# Shaping a nanobody against dihydrofolate reductase

The surface this nanobody covers on dihydrofolate reductase from Bacilli runs from a helix bearing aromatic and methionine side chains, across neighboring loops, to a group of largely nonpolar strands. The binder meets it with its long CDR3 loop, supported by CDR1, CDR2 and the framework.

Target sequence: MTGKISLSLVQSLDGYVADRNYATEFAEGYPGPNLKDVYSQENPFDMFKFYQETTIIVMGARTYRQGYAQGFPKQDIYVVTDQDPANQGRIHFVKARRIVKLMLAKKKQGHQIYILGGAMTANLFIKEQAIDRYMIATVPYILGTGRRLFYPQAQQIPLQLDQVDVMGGMTLQIYSPRP

Starting binder: QVQLVESGGGLVQAGGSLRLSCAASGRTDSIAAMGWFRQAQGKEREFVATISVKSGSTYYTNSVKGRFTISRDDATNTVYLQMNSLKPEDTAIYYCAAWYLRYSSGGKPGVFEVYWGQGTQVTVSS

Here is the predicted structure of the unmutated complex.
């Protein structure tokens, strides 16, 4: 059984994942007091089930230095970096040029793969159209400027909407590629 | 903030049983799951079992399936690990873990914050 490569990121309403200085404070502090009562869905996305089924986490070097591996004690971690540090048990370091091909091979072996981010790492997979599921949360904040989630693409990527949830004052939109 | 207190460790002969418990206190209303890891001397901490708070679904590492059972008491926020048919290879420090869901931890949805207990020693003699 083949696995899936899932991408998950939080963005502002106007499409930014960070301000110009890589700060993400605009995405903190949710849920807000007045947003939990706006909408309820019968079968919301089960985030812990997603976590339990995930076997591999992929993250960029900045995300790794921020300590995000600590939230994934059971998974194998792949850190995208052009430096060449020694692997540390379940933590592997892989160059940007190799990560997409490696994860496609892991997917064929049945691995469930979660691209944690940031935007540069995510776009390595987006550029190759290697994302099976986009899990994009939008916070109710217009940042006005900053760093985009999606880099310019040579071609449009058609998607289909699979699910929309409200998660503590954010919307979660789940998309997959069109056949 | 969550505090996790383990108990039930000790020395047992091979083939015996122990029951570990872990009581959660503090901000327990946001816990998504509880579980157990273990660390043998000289080895990395490894996953043993989890139980989801909402669904009750359980997950086990292969080496303990059929021998260990994880359960949870909702009223007391206490998780248990019933360990049967113990082997010397099960000797380790057993750590309780609790997962909090973070909706926007640094702009990344679905990131969990994991809290750890201090551990309880289980020693299985041959």
């Amino acid at each position: 059984m083949t696995g899936k490569i899932s991408l998950s990121l939080v963005q502002s309403l106007d499409g930014y994942v960070a301000d110009r200085n890589y700060a993400t404070e605009f995405a903190e502090g949710y849920p807000g007091p007045n947003l939990k009562d706006v909408y309820s869905q019968e079968n919301p996305f089960d985030m812990f089930k997603f976590y339990q089924e995930t076997t591999i986490i992929v993250m960029g070097a900045r995300t790794y230095r921020q300590g995000y591996a600590q939230g994934f004690p059971k998974q194998d971690i792949y850190v995208v970096t052009d430096q060449d540090p020694a692997n540390q048990g379940r933590i592997h370091f892989v160059k940007a040029r190799r990560i997409v091909k490696l994860m496609l091979a892991k997917k064929k072996q049945g691995h469930q793969i979660y691209i944690l981010g940031g935007a540069m790492t995510a776009n390595l997979f987006i550029k190759e159209q290697a994302i099976d599921r986009y899990m994009i949360a939008t916070v109710p904040y217009i940042l006005g400027t900053g760093r985009r989630l999606f880099y310019p693409q040579a071609q449009q990527i058609p998607l289909q909407l699979d699910q929309v949830d409200v998660m503590g004052g954010m919307t979660l939109q789940i998309y997959s590629p069109r056949p | 903030q969550v505090q996790l207190v383990e108990s039930g460790g000790g020395l047992v002969q091979a083939g015996g049983s122990l029951r570990l418990s872990c009581a959660a206190s503090g901000r327990t209303d946001s816990i998504a799951a509880m579980g157990w890891f273990r660390q043998a001397q000289g080895k990395e901490r490894e996953f043993v079992a989890t139980i989801s708070v909402k669904s009750g679904s359980t997950y086990y590492t292969n080496s303990v399936k059929g021998r260990f059972t994880i359960s949870r008491d909702d009223a007391t926020n206490t998780v248990y690990l019933q360990m049967n048919s113990l082997k010397p290879e099960d000797t380790a420090i057993y750590y309780c873990a609790a997962w909090y869901l973070r909706y926007s931890s640094g702009g990344k949805p679905g990131v969990f914050e994991v809290y750890w207990g201090q551990g309880t020693q289980v020693t299985v003699s041959s």

All structures and outcomes here come from a structural model, so they are plausible predictions that no experiment has checked. Residues are numbered sequentially along each chain, without an antibody numbering scheme. Each trial mutates the binder and compares it with the baseline, the best design so far.

## Trial 1

Does predicted binding rise after G107->N? No, it falls steeply. In CDR3, G107 makes a backbone-to-backbone hydrogen bond with target V10, whereas the asparagine variant has no reliable pose. Such a close approach may need glycine's small size or its unusual backbone freedom.

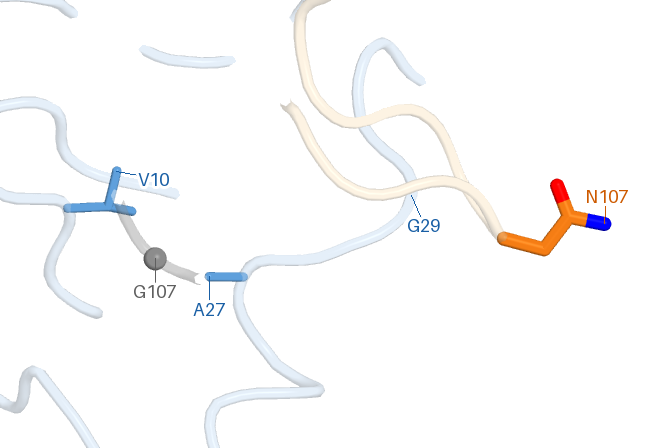
G107->N near target V10, A27 and G29, with the old side chain gray, the new one orange and target residues blue. Throughout, dashed lines are the polar contacts of just the one model drawn; the discussion ignores those that don't recur across predictions.

## Trial 2

Does the Y59->L variant gain or lose affinity against the baseline? It loses predicted affinity. The CDR2 tyrosine rests against target Q52, while leucine only grazes Q52 and K74. A shorter, branched side chain probably cannot replace the broad face of a ring.

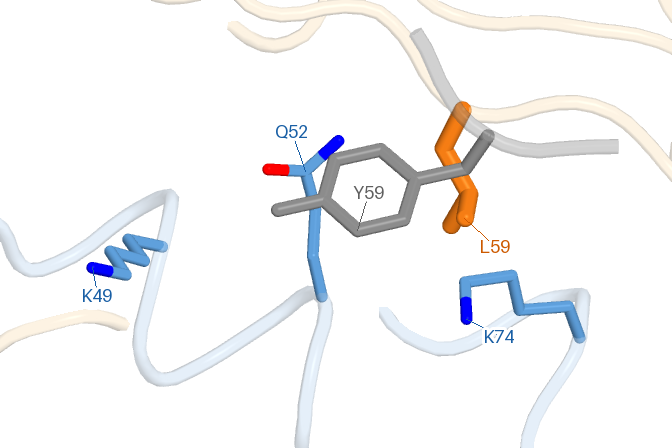
Y59->L beside target K49, Q52 and K74.

## Trial 3

Would W99->L + S104->L + K108->R strengthen the binder's grip? No, the modelled grip weakens. The pose changes with these CDR3 mutations. Leucine 99 keeps target F48 and reaches M47, but gives up tryptophan's packing and hydrogen bond with Y51. Position 104 trades a hydrogen bond to the target's A27 backbone for contact with Y68. Arginine 108 leaves target T63, Y68 and L116 to hydrogen-bond with Q66. No single mutation can be blamed.

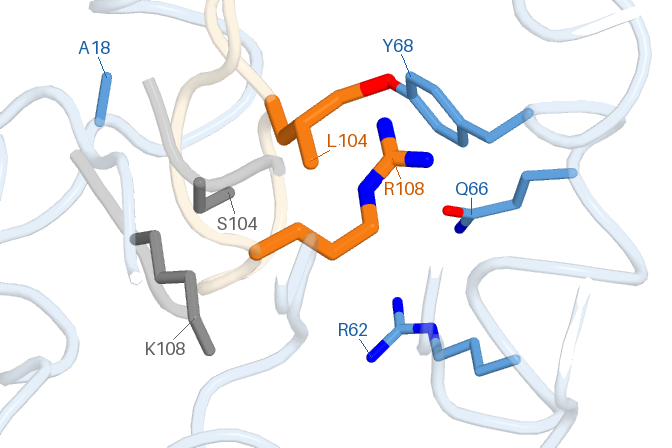
K108->R + S104->L with target A18, R62, Q66 and Y68.

## Trial 4

What impact does F112->L have on binding strength? Predicted strength drops sharply. F112 in CDR3 nestles against target M47, F48 and Y51, and with leucine no convincing complex forms. Both side chains are hydrophobic, so this patch seems to need the ring's size and flat shape.

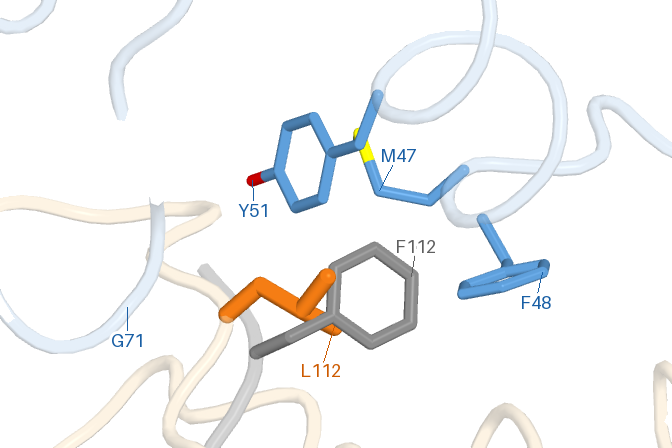
F112->L among target M47, F48, Y51 and G71.

## Trial 5

Good or bad for binding: L101->N + G110->A + F112->L? Very bad, the model predicts. In the baseline's CDR3, L101 and F112 both lean on target M47, which G110 just brushes. The variant finds no dependable pose. Since F112->L does that alone, we learn little about the other two mutations.

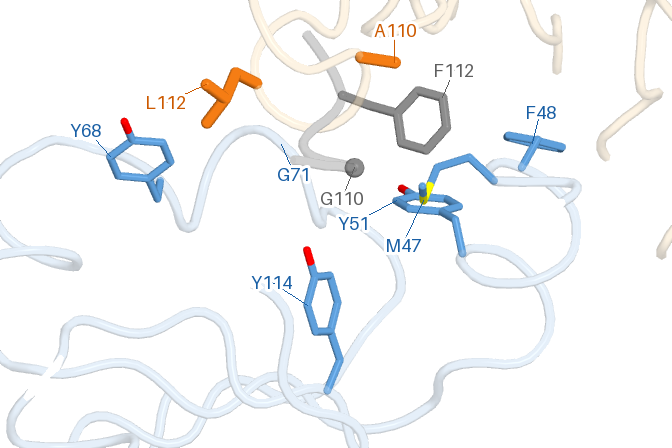
F112->L + G110->A near target M47, F48, Y51 and Y114.

## Trial 6

Can S52->Y be regarded as beneficial for engaging the target? No, it is predicted to be highly detrimental. The small CDR2 serine sits at the edge of target F48, and tyrosine leaves the binder without a credible placement. There may be no room for a ring so near the helix.

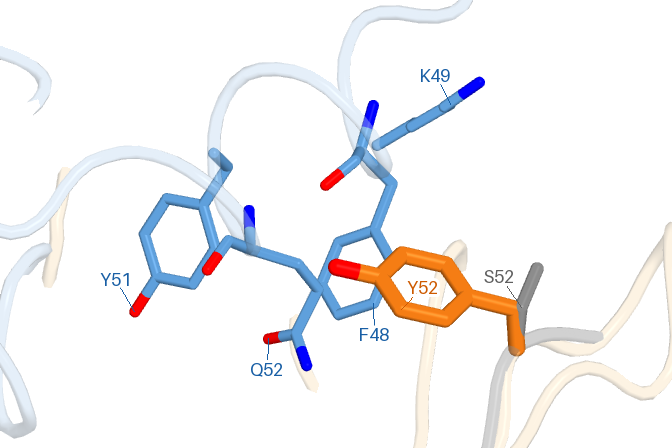
S52->Y beside target F48, K49, Y51 and Q52.

## Trial 7

Does binding rise after Y59->K? No, computed binding falls. The flexible lysine hardly meets target Q52, where tyrosine lay. Binder S52 and S55 gain hydrogen bonds to target D46, but binder F47 loses target K74, W99 loses its hydrogen bond to target Y51, and Y103 loses target M167. The ring may help seat the wider interface.

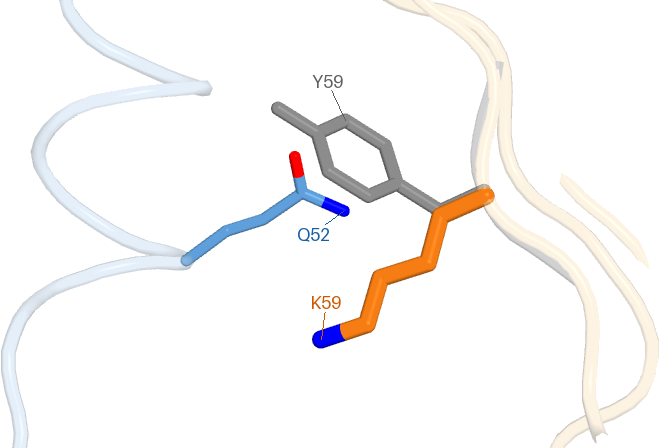
Y59->K next to target Q52.

## Trial 8

Does the Y59->F + S104->A + G110->S variant gain or lose affinity? Neither; predicted affinity is about conserved. Phenylalanine still covers target Q52, suggesting that the ring matters more than its hydroxyl. Alanine 104 swaps the hydrogen bond to target A27 for contact with Y68, and serine 110 settles against target M47. Meanwhile, binder Y103 leaves target M167 and M170, and S105 loses its backbone hydrogen bond to target Y68. Gains and losses may cancel, and the baseline stays.

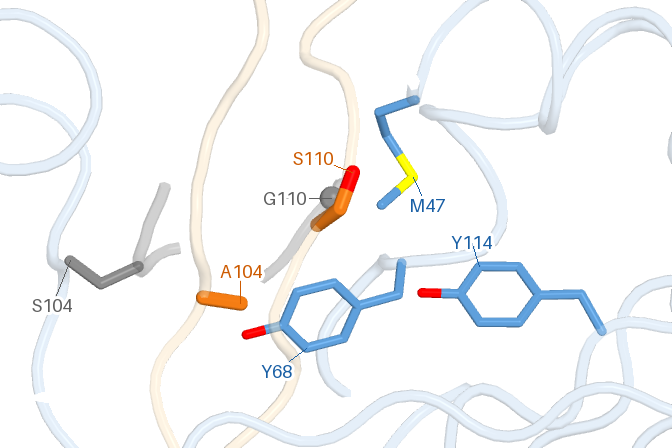
S104->A + G110->S with target M47, Y68 and Y114.

## Trial 9

Would Y59->Q tighten the grip? No, it greatly weakens the predicted grip. Tyrosine's contact with target Q52 gives way to a complex the model cannot place with confidence. This again points to a ring at 59, though the contacts do not explain why glutamine fares especially poorly.

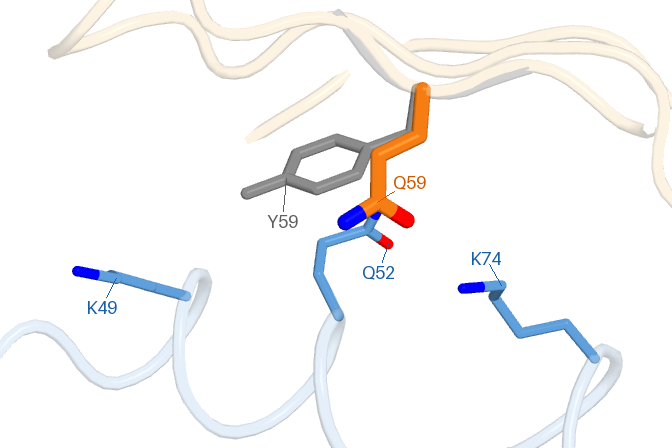
Y59->Q near target K49, Q52 and K74.

## Trial 10

How does A33->I affect binding strength? It decreases in the model. The CDR1 alanine touches target F48, whereas isoleucine ends up skimming M167 in a different pose. Its branched bulk likely does not fit against F48.

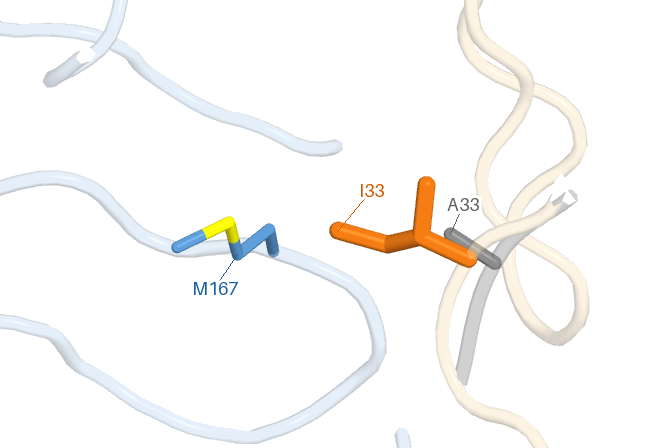
A33->I near target M167.

## Trial 11

Good or bad for binding: A33->G? Good, by prediction, and this becomes the baseline. Without alanine's methyl group, position 33 scarcely touches target F48, but neighboring binder A32 now packs there. Together with the isoleucine result, this suggests that less bulk lets CDR1 settle better around the target's ring.

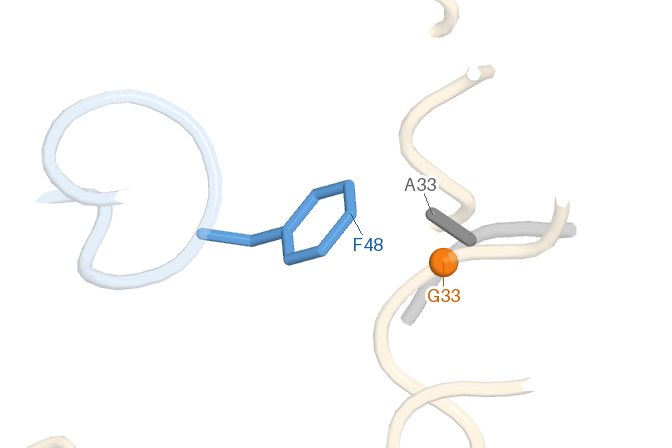
A33->G beside target F48.

## Trial 12

Can K108->F be considered beneficial for target engagement? No, it is predicted to make little difference, and the baseline stands. Phenylalanine keeps lysine's contacts with target Y68 and L116 and exchanges T63 for L9. The positive charge therefore looks dispensable at this CDR3 position.

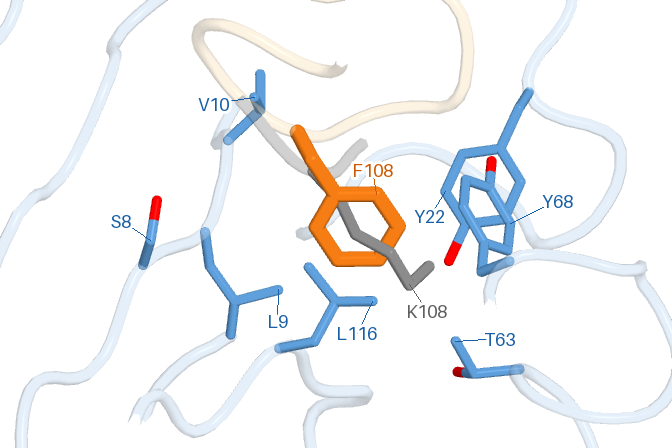
K108->F among target L9, T63, Y68 and L116.

## Trial 13

Does binding rise after K108->L? Yes, predicted binding rises, and the mutation joins G33 in the baseline. Lysine lay against target T63, Y68 and L116; leucine lies against Y68 and G117. The pose shifts: binder T50 trades packing on target Q52 for a backbone hydrogen bond to it and contact with F48, S52 hydrogen-bonds to target D46, and Y103 loses target M170. Since phenylalanine brought no gain, leucine's compact shape probably matters beyond the removal of charge.

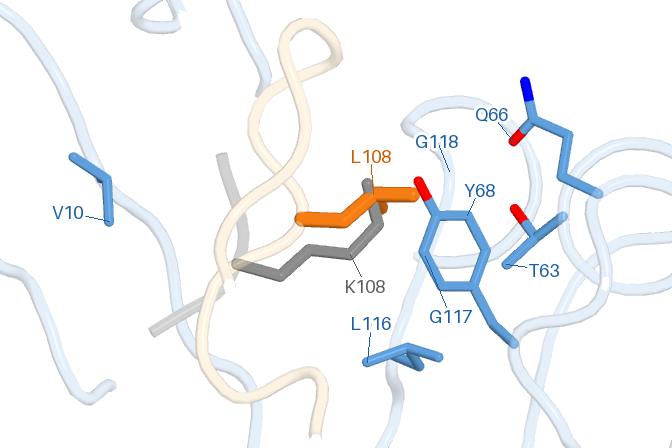
K108->L among target T63, Y68, L116 and G117.

## Trial 14

Does the S105->T variant gain or lose affinity? Neither; computed affinity holds roughly steady, so serine stays. In this baseline, the CDR3 serine only brushes target A18 and D19, and threonine brushes D19. Binder V111 loses target L116. The added methyl group apparently finds little to hold.

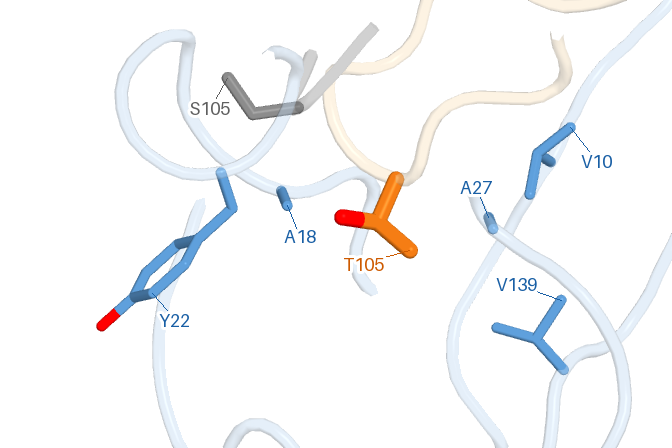
S105->T near target V10, A18, Y22 and A27.

## Trial 15

Would S52->R + Y103->H + V111->T strengthen the grip? No, the expected grip is far weaker, and no trustworthy pose emerges. In the baseline, S52 hydrogen-bonds to target D46 and touches F48, while in CDR3, Y103 contacts target V10 and V111 contacts target Y68 and L116. Arginine might crowd position 52, as tyrosine seemed to, and the other mutations add polarity against nonpolar partners. Their effects cannot be separated.

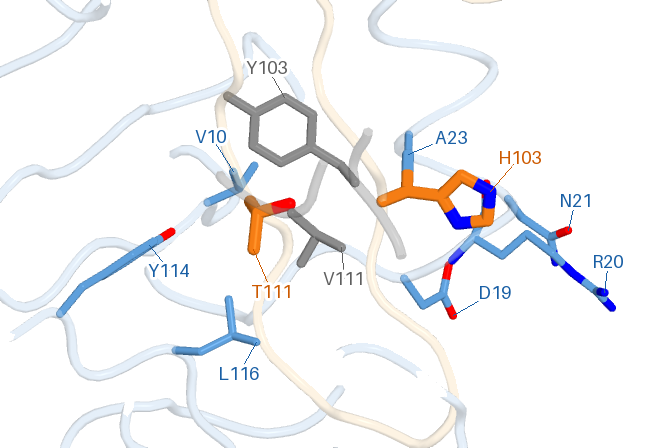
Y103->H + V111->T near target V10, D19, Y114 and L116.

## Trial 16

What impact does S105->L + G110->F + V111->P have? Modelled binding strength decreases. Leucine 105 finds no stable partner where serine grazed the target. Phenylalanine 110 presses on target M47, F50 and Y114, far more than glycine did, and proline 111 keeps target Y68 while exchanging L116 for F72. Binder F112 loses target G71. The added bulk and rigidity may strain CDR3, outweighing the new contacts.

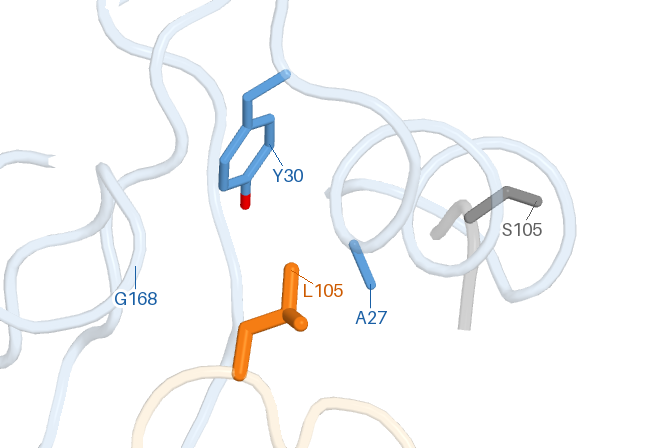
S105->L near target A27, Y30 and G168.

## Trial 17

Good or bad for binding: S52->N + W99->F + P109->F? Good, according to the model, and all three enter the baseline. Asparagine 52 preserves serine's hydrogen bond to target D46 and contact with F48. Phenylalanine 99 gives up tryptophan's hydrogen bond to target Y51 but still packs on F48 and Y51, adding P73. Phenylalanine 109 loses proline's backbone hydrogen bond to target S8, keeps the one to Y114, and spreads from S8, L9 and V10 onto A137, M167, M170 and L172.

As the pose shifts, binder Y59 hydrogen-bonds to target E53 and Y103 regains target M167, while binder T50, S55 and S57 lose some contacts. Filling the nonpolar strand surface is an appealing explanation, but no variant isolates it.

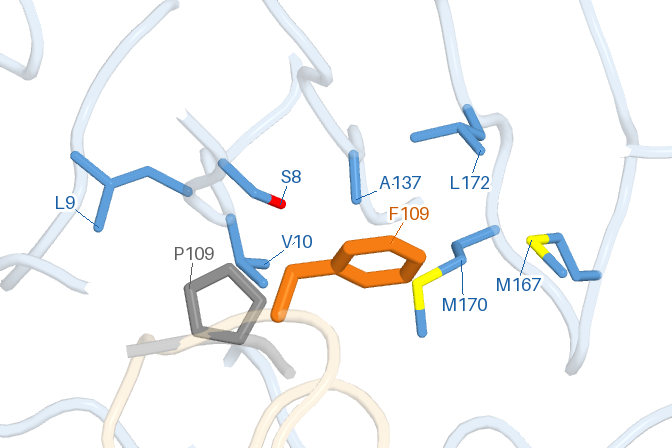
P109->F against target V10, A137, M167, M170 and L172.

## Trial 18

Can L108->Y + F109->N + F112->R be regarded as beneficial? No, the prediction is strongly detrimental. Tyrosine 108 moves from target Y68 and L116 to L9. Asparagine 109 keeps only the backbone hydrogen bond to target Y114. Arginine 112 merely grazes target G71, abandoning M47, F48, Y51 and F72. Binder S105 and G110 also lose backbone hydrogen bonds. Putting polar groups on these hydrophobic patches likely undoes the CDR3 anchor, though each mutation's share is unknown.

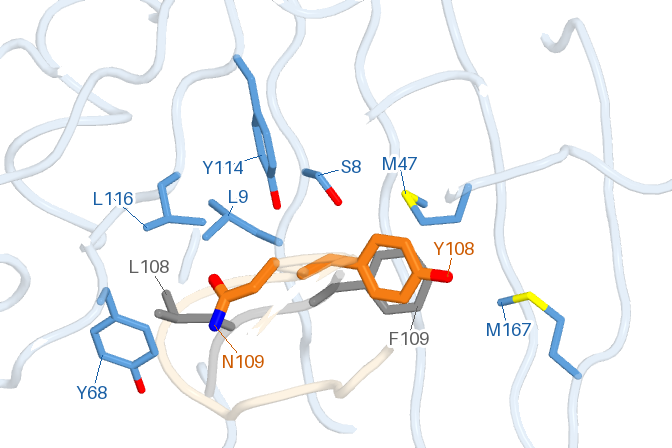
F109->N + L108->Y near target L9, Y68, Y114 and L116.

## The best design and what the target wants

The best design is the one from trial 17, carrying A33->G + S52->N + W99->F + K108->L + P109->F. Its predicted binding is far better than that of the start, and its interface is modelled with confidence.

Final binder: QVQLVESGGGLVQAGGSLRLSCAASGRTDSIAGMGWFRQAQGKEREFVATINVKSGSTYYTNSVKGRFTISRDDATNTVYLQMNSLKPEDTAIYYCAAFYLRYSSGGLFGVFEVYWGQGTQVTVSS

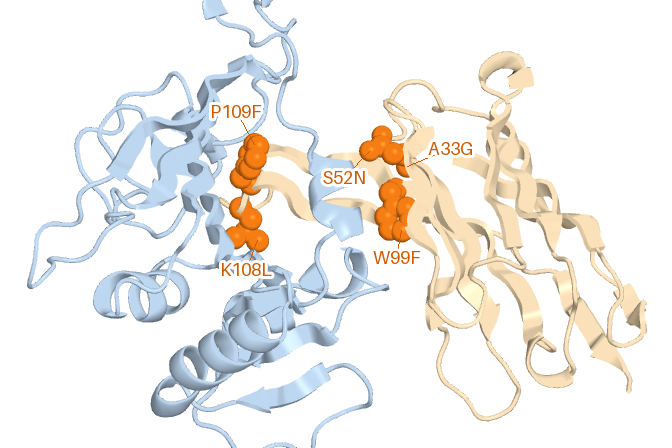
The whole final complex, with the target pale blue, the binder pale orange and side chains that differ from the start as orange spheres.

The predictions favor a CDR3 that covers two hydrophobic regions. On the target's helix, M47, F48 and Y51 take the binder's L101, F99 and F112, with the ring at 112 the best-supported requirement. On the strands, target V10, A137, M167, M170 and L172 accommodate binder F109, although its benefit appears only in combination. Nearby, target Y68 and L116 suit a compact leucine at 108, and glycine at 107 preserves the backbone bond to target V10.

Around this core, the predictions favor glycine at 33 beside target F48, a small hydrogen-bonding residue at 52 facing target D46, and an aromatic ring at 59 over target Q52. Framework F37, F47 and W116 complete the interface at target P73 and K74. They disfavor bulk at 33, 52 or 107, loss of the rings at 59 or 112, and, less certainly, polar replacements in CDR3's hydrophobic core.